Target, an NYN domain-containing protein from Thermaceae (possibly a single domain of it): MVQRLPFIALGDERVAVFVDGQNLFHALKKRGIFHLDYEKMARALAAPYGRLERRLLVTGVWVEAGGYIRQRRFTDALRYQGWEVVETRVEERPERWVEKESDTALAFHMTEDAIKDRWDILILVSGDGDLAYPVRKLRQMGKRVVVVQFEEFLSHHLKEAADKVVLLDDFLGGRLAEFTYEGAA

Starting design, a 63-residue minibinder: SPELEQRMRDSAIKMALTLQMLDAGESPQKKRDELDVLRRVAEETTSPSVRDFAQYSYDLLAQ

In silico complex, binder last:
């Protein structure tokens, strides 16, 4: 077990939430969770630390079949709520392709934001171990990183790299209705 | 497919450049070295995607 020094925010830190869209979607689907309201989740995750000032989703976009239209409504709704949505082109089968593109996009946006000093605390919703190195470097630069995912889908390497881990098993447990939206499409 | 292979190769290059930028933020010398790397990549790559990425990254890091 890696021992973490606690960090305590005074409730006035600048907070970012970055979501690894396909990584989270896969986990939610395996758990039978549909219609999660990403904005409600992000606000609740950020509330202990301060102001949610940065919202980023990296997600694959299907360019064929009817799924693109439904994804368009989902991503447009998030953009209306203030999310930046970074879309990666997805072919129907190449899960490995989506993972690699998503990791690269996430790592770059983490780096860009750090150079621009856009926030103090990053809440990273992903379990992908390939993000462990960028997370460690952000911490070396003075940023605090909270990693969020279900325990089953959380890489040991990413867990060790973070300042804090929030398990969705605990965060959503018994409270799922608070984080689902009415009239889900 | 050659297109998929090129996309994967480009993504790997972009990841490597990104991680080098993270490392460069630790020292002025590493920053100068990384700027040189980004400039040379932008000048020498045959991939428009990698070229645009390297040029944007250069401008970002040089700010």
């Amino acid at each position: 077990m890696v021992q973490r020094l606690p960090f305590i925010a005074l409730g006035d830190e600048r907070v970012a939430v970055f979501v690894d869209g396909q990584n989270l979607f896969h986990a939610l689907k395996k758990r039978g969770i549909f219609h999660l309201d990403y904005e409600k989740m992000a606000r609740a995750l950020a509330a202990p630390y301060g102001r949610l000032e940065r919202r980023l989703l990296v997600t694959g976009v299907w360019v064929e079949a009817g799924g693109y239209i439904r994804q368009r409504r989902f991503t447009d709704a998030l953009r209306y709520q203030g999310w930046e949505v970074v879309e990666t082109r997805v072919e129907e089968r190449p899960e490995r392709w989506v993972e690699k593109e998503s990791d690269t996009a996430l790592a770059f946006h983490m780096t860009e934001d750090a150079i621009k000093d856009r926030w103090d605390i990053l809440i990273l919703v992903s379990g992908d171990g390939d993000l462990a190195y960028p997370v460690r470097k952000l911490r070396q630069m003075g940023k605090r990183v909270v990693v969020v995912q279900f325990e089953e889908f959380l890489s040991h390497h990413l867990k060790e790299a973070a300042d804090k881990v929030v398990l969705l098993d605990d965060f959503l447990g018994g409270r799922l209705a608070e984080f689902t939206y009415e009239g889900a499409a | 497919s050659p297109e998929l292979e090129q996309r994967m190769r480009d993504s790997a290059i972009k990841m490597a450049l990104t991680l080098q930028m993270l490392d460069a933020g630790e020292s002025p010398q590493k920053k100068r070295d990384e700027l040189d790397v980004l400039r040379r990549v932008a000048e020498e790559t045959t991939s428009p995607s990698v070229r645009d990425f390297a040029q944007y990254s250069y401008d970002l890091l040089a700010q």

The site is mostly helical. Target residues Ala107, Phe108, Thr111, Ile115, Tyr133 and Pro134 form a largely nonpolar surface, with Trp97 and Thr104 toward one end and charged residues such as Glu112, Lys116 and Lys137 around it. The binder meets this surface with helices 1 and 3.

All structures here are predictions, and every change in binding is computed from them rather than measured. Each step makes one mutation in the incumbent, meaning the best design so far, and is judged against it.

## Step 1: p.Glu26Leu

Binder Glu26, in helix 1, forms a salt bridge with target Lys137. With leucine in its place, the modelled interface deteriorates sharply, and the starting design remains the incumbent. The variant cannot be placed reliably on the target, so there are no new contacts to read. The likely cause is the lost charge pair, which a hydrocarbon side chain cannot replace.

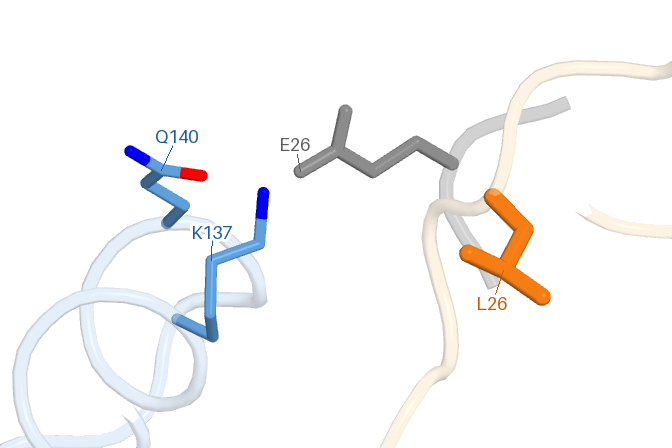
p.Glu26Leu overlaid on the earlier pose, with the old side chain in gray, the new one in orange and target Lys137 and Gln140 in blue. In every panel, a dashed line is a polar contact in that particular model; the text counts only contacts that most of the models share.

## Step 2: p.Leu61Met

Leu61, in binder helix 3, only grazes target Ile115. Methionine is expected to reduce affinity greatly and is dropped. No dependable binding arrangement emerges, and so faint a contact does not explain why. Perhaps the branched leucine supports the binder's own fold better than a flexible methionine does.

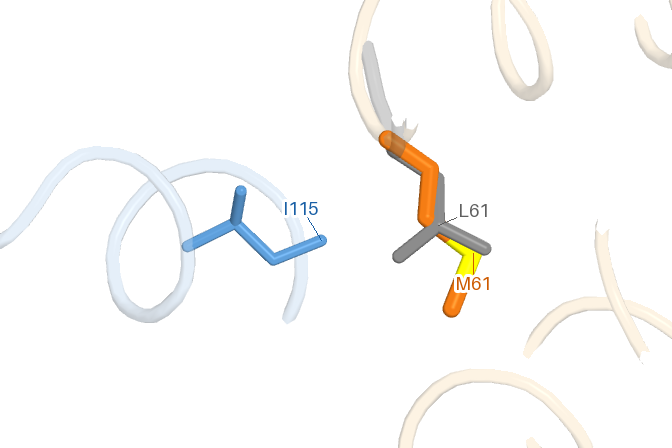
p.Leu61Met superimposed on the earlier pose, beside target Ile115.

## Step 3: p.Met21Arg

Met21, in binder helix 1, rests against target Phe108. Arginine makes the modelled interface deteriorate badly, so methionine stays. The variant's position on the target is uncertain, but a plausible problem is that it brings a charge into a nonpolar patch, where shedding water is costly.

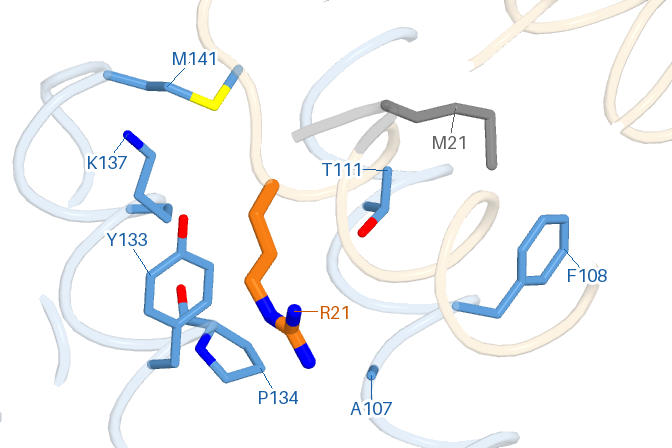
p.Met21Arg laid onto the earlier pose, among target residues including Phe108, Thr111 and Pro134.

## Step 4: p.Asp59Ala

Asp59 sits in binder helix 3 and makes no lasting contact with the target. The modelled interface improves with alanine, and this variant becomes the incumbent. Ala59 does not engage the target either, so the benefit is presumably indirect. Alanine favors a helix much more than aspartate does, and may steady the segment carrying binder Tyr56 and Leu60.

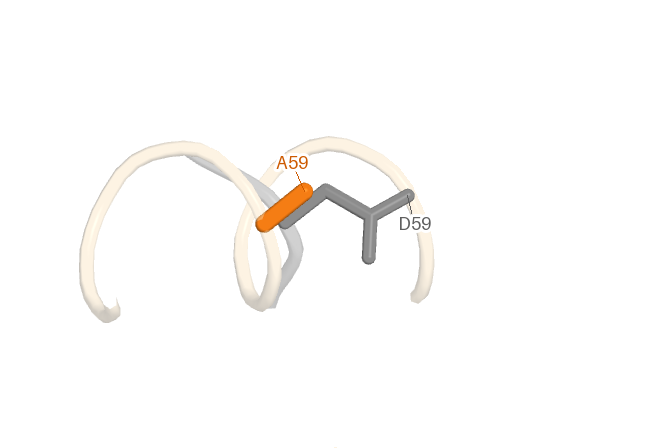
p.Asp59Ala, with no target residue near enough to be drawn.

## Step 5: p.Ser11Asn

Binder Ser11, in helix 1, hydrogen-bonds to target Thr104. A large reduction in affinity is expected from asparagine, which is not kept. Asn11 merely brushes target Trp97, Glu101 and Thr104 without making that bond, and binder Tyr56 loses a hydrogen bond to target Lys116. The larger amide probably fits poorly where the helices approach closely, disturbing contacts farther away.

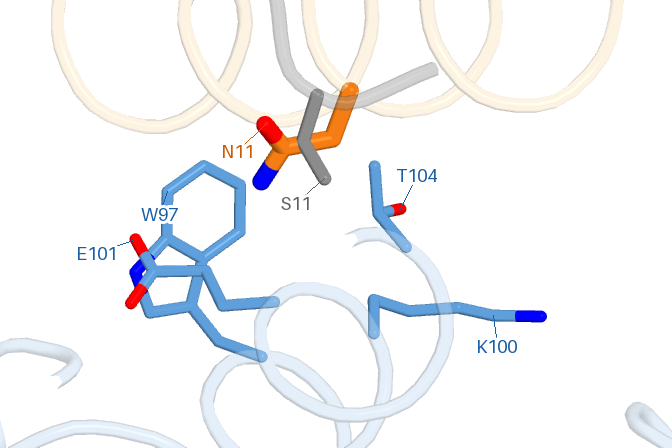
p.Ser11Asn with target Trp97, Lys100, Glu101 and Thr104.

## Step 6: p.Leu60Ile

In the incumbent, Leu60 of helix 3 lies against target Glu112, Ile115 and Lys116. The modelled interface deteriorates with its isomer, so leucine is retained. Ile60 touches target Phe108, Glu112 and Ile115, but not Lys116. Binder Tyr56 also loses its bond to that lysine, while binder Arg7 gives up a salt bridge to target Glu91 and comes near the like-charged target Arg93. Moving the side chain's branch closer to the backbone may shift how the whole binder sits.

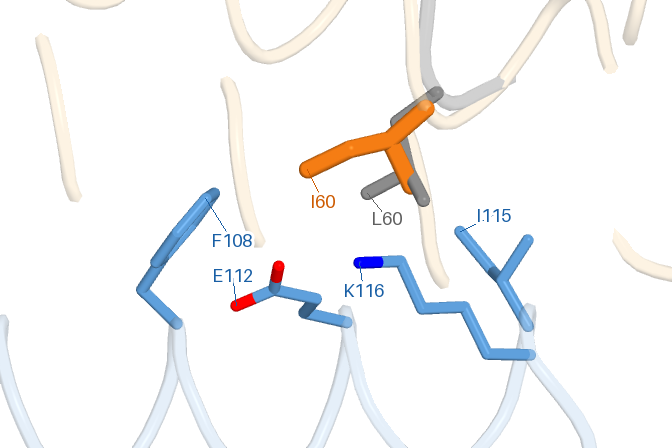
p.Leu60Ile with target Phe108, Glu112, Ile115 and Lys116.

## Step 7: p.Arg7Val

Arg7, early in binder helix 1, contacts target Arg89 and forms salt bridges with Glu91 and Glu101. Valine leaves predicted affinity about the same, and the incumbent stands. Val7 has no persistent partner on the target, which suggests that these salt bridges add little overall, as is common for charge pairs exposed to water.

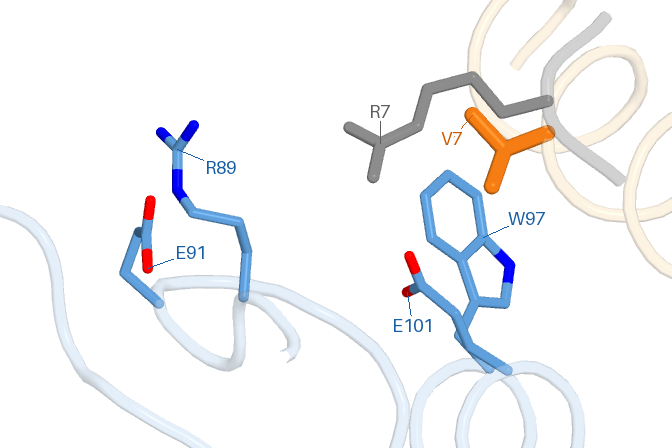
p.Arg7Val with target Arg89, Glu91, Trp97 and Glu101.

## Step 8: p.Ser11Leu

Leucine now replaces binder Ser11, the hydrogen-bond partner of target Thr104. The modelled interface deteriorates severely, and serine stays. The prediction settles on no trustworthy complex. Since polar asparagine and nonpolar leucine both fare badly, the position probably needs serine's small size, its hydroxyl, or both.

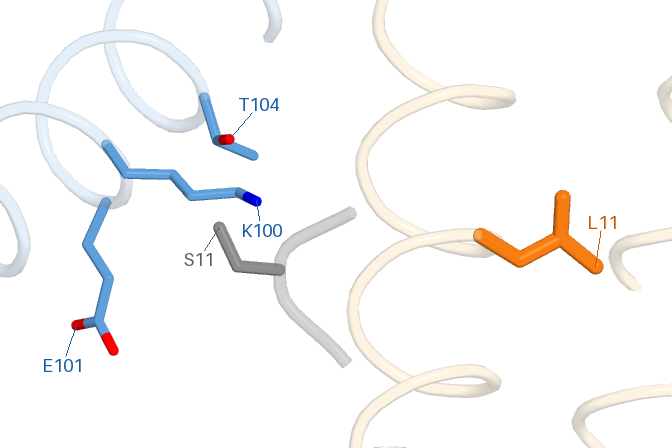
p.Ser11Leu overlaid on the earlier pose, near target Lys100, Glu101 and Thr104.

## Step 9: p.Tyr56Arg

Tyr56, in binder helix 3, leans on target Phe108 and Glu112 and hydrogen-bonds to Glu112 and Lys116. The modelled interface holds about level with arginine, which is not adopted. Arg56 keeps no steady hold on the target, while distant binder Leu4 gains a contact with target Glu92. Either the tyrosine matters less than its contacts suggest, or small adjustments elsewhere compensate.

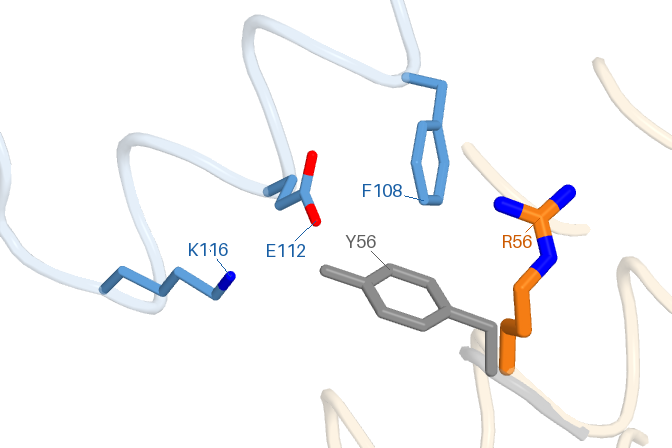
p.Tyr56Arg with target Phe108, Glu112 and Lys116.

## Step 10: p.Met15Val

Met15, midway along binder helix 1, nestles against target Asp103, Thr104 and Ala107. Valine is expected to reduce affinity steeply and is discarded. With no reliable complex to inspect, the reason is an inference: valine is probably too short to fill methionine's space, and its beta-branching suits a helix less well.

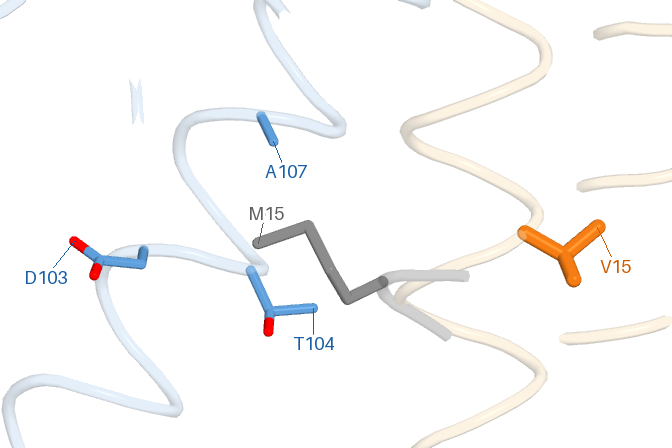
p.Met15Val superimposed on the earlier pose, with target Asp103, Thr104 and Ala107.

## Step 11: p.Arg7Asp

This mutation reverses the charge of binder Arg7, which touches target Arg89 and pairs with Glu91 and Glu101. Expected affinity hardly moves, so arginine remains. Asp7 instead forms a salt bridge with target Arg93 and contacts Trp97. This edge of the site offers partners of both signs, which may be why it accepts either charge, as well as neutral valine.

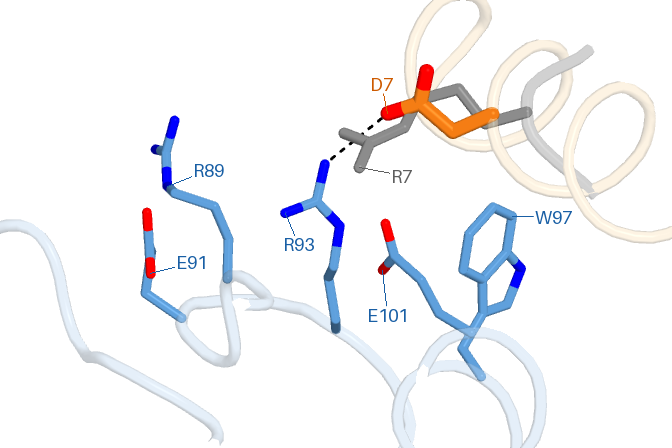
p.Arg7Asp with target Arg89, Glu91, Arg93, Trp97 and Glu101.

## Step 12: p.Gly25Leu

Gly25, late in binder helix 1, has no side chain and no consistent target contact. Leucine is expected to enhance affinity, and it joins Ala59 in the new incumbent. Leu25 reaches target Ile115 and Met141. The gain likely comes from covering more nonpolar surface, and replacing a flexible glycine may also firm up the helix.

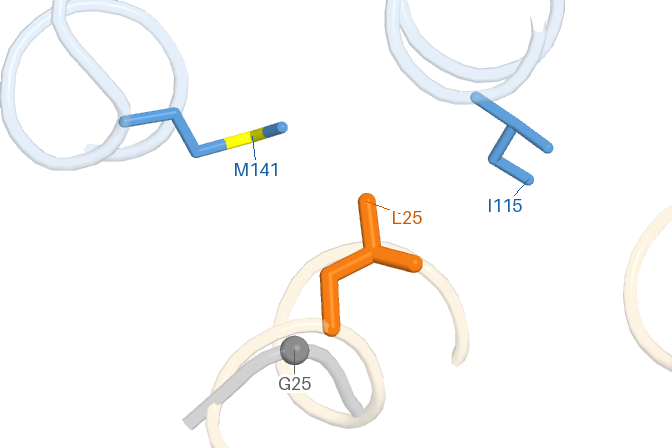
p.Gly25Leu with target Ile115 and Met141.

## Step 13: p.Met8Tyr

Binder Met8, in helix 1, sits against target Trp97 and Glu101. With tyrosine the modelled interface is about as good as before, and the incumbent is unchanged. Tyr8 contacts target Trp97 and Lys100 and hydrogen-bonds to Arg96. Binder Leu4 and Glu5 gain contacts with target Arg93 and Trp97, respectively, but binder Arg7 loses a hydrogen bond to the backbone of target Arg89. The gains and losses may simply cancel.

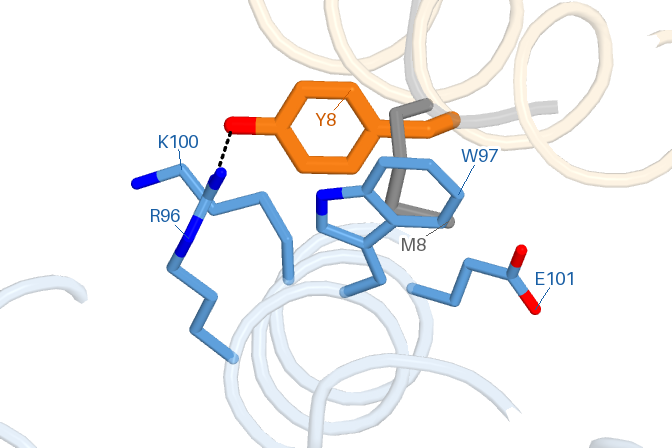
p.Met8Tyr with target Arg96, Trp97, Lys100 and Glu101.

## Step 14: p.Leu4Lys

Leu4, near the start of binder helix 1, touches target Trp97. Lysine makes no clear difference to predicted affinity and is not carried forward. Lys4 keeps the tryptophan contact and adds a salt bridge to target Glu92, while binder Met8 loses touch with target Glu101. An exposed charge pair again seems to bring little net benefit.

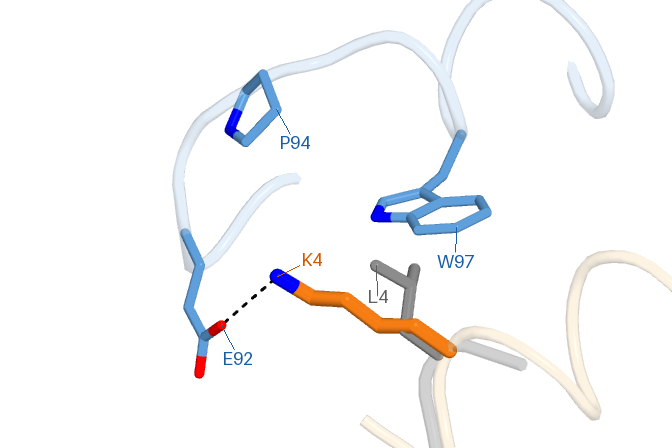
p.Leu4Lys with target Glu92, Pro94 and Trp97.

## Step 15: p.Leu4Tyr

An aromatic ring replaces binder Leu4 beside target Trp97. The modelled interface neither improves nor deteriorates appreciably, so leucine stays. Tyr4 meets the same tryptophan and gains no other partner. Leucine, lysine and tyrosine all appear to supply enough hydrocarbon for this contact.

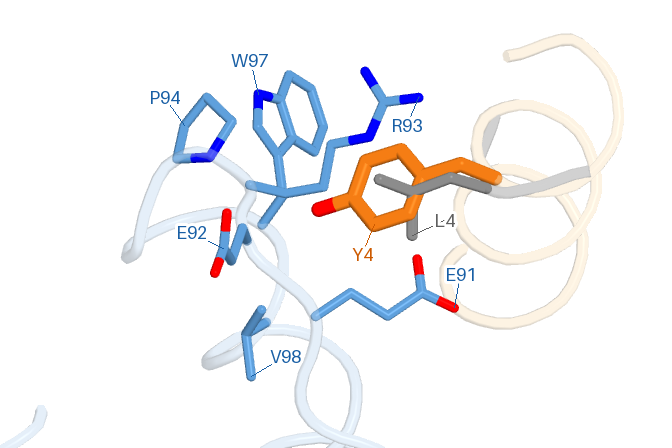
p.Leu4Tyr among target residues including Glu92, Arg93, Pro94 and Trp97.

## Step 16: p.Glu5Thr

Glu5, in binder helix 1, has no regular partner on the target. Expected affinity is essentially unchanged with threonine, and the incumbent is kept. Thr5 also stays out of the interface, which probably explains the indifference.

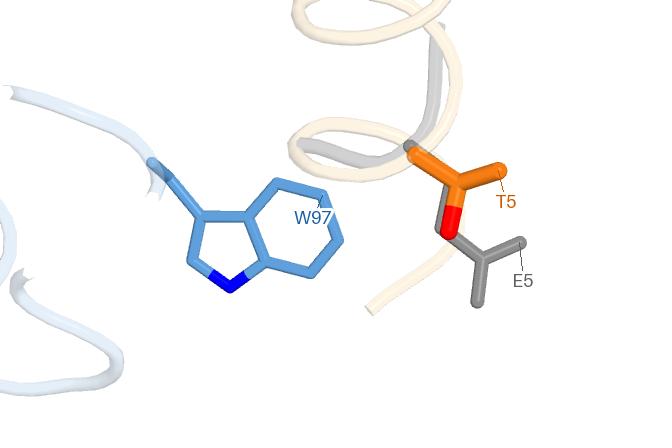
p.Glu5Thr with target Trp97.

## The resulting design

The best design overall is p.Gly25Leu/p.Asp59Ala: SPELEQRMRDSAIKMALTLQMLDALESPQKKRDELDVLRRVAEETTSPSVRDFAQYSYALLAQ

Its modelled interface is greatly improved over the start and is predicted with confidence.

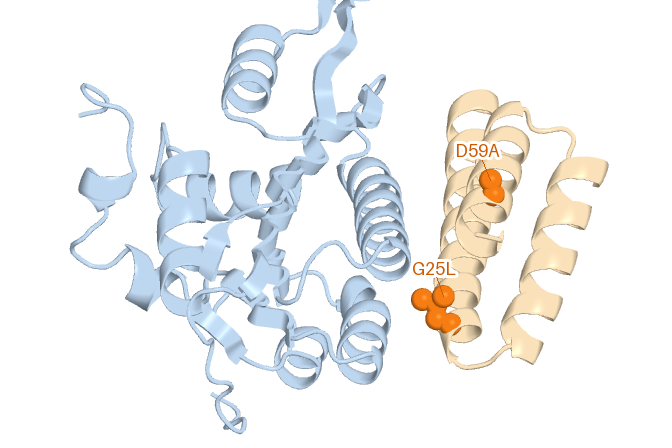
The whole final complex, with the target in pale blue, the binder in pale orange and the changed side chains, Leu25 and Ala59, as orange spheres.

## What this target wants

The predictions favor a closely fitted helix 1. On the binder, that means a small hydrogen-bonding Ser11 at target Thr104, a long nonpolar Met15 by target Ala107, a nonpolar Met21 near target Phe108 and Thr111, and an acidic Glu26 facing target Lys137. Binder Leu25 usefully extends this face to target Ile115 and Met141. Binder Thr18, Leu19, Leu22 and Asp23 also line the interface, as does Phe53 in helix 3, though none of these is tested.

In helix 3, the predictions prefer leucine at binder positions 60 and 61, and alanine over aspartate at 59. Binder positions 4, 5, 7, 8 and 56 tolerate the substitutions tried, and new salt bridges at the edge near target Trp97 bring no clear predicted gain.

The changes to avoid, by these predictions, are more bulk at binder position 11, a short branched residue at 15, arginine at 21 and a hydrophobic replacement for the acid at 26. Even conservative swaps need care, since isoleucine at 60 and especially methionine at 61 are expected to reduce affinity.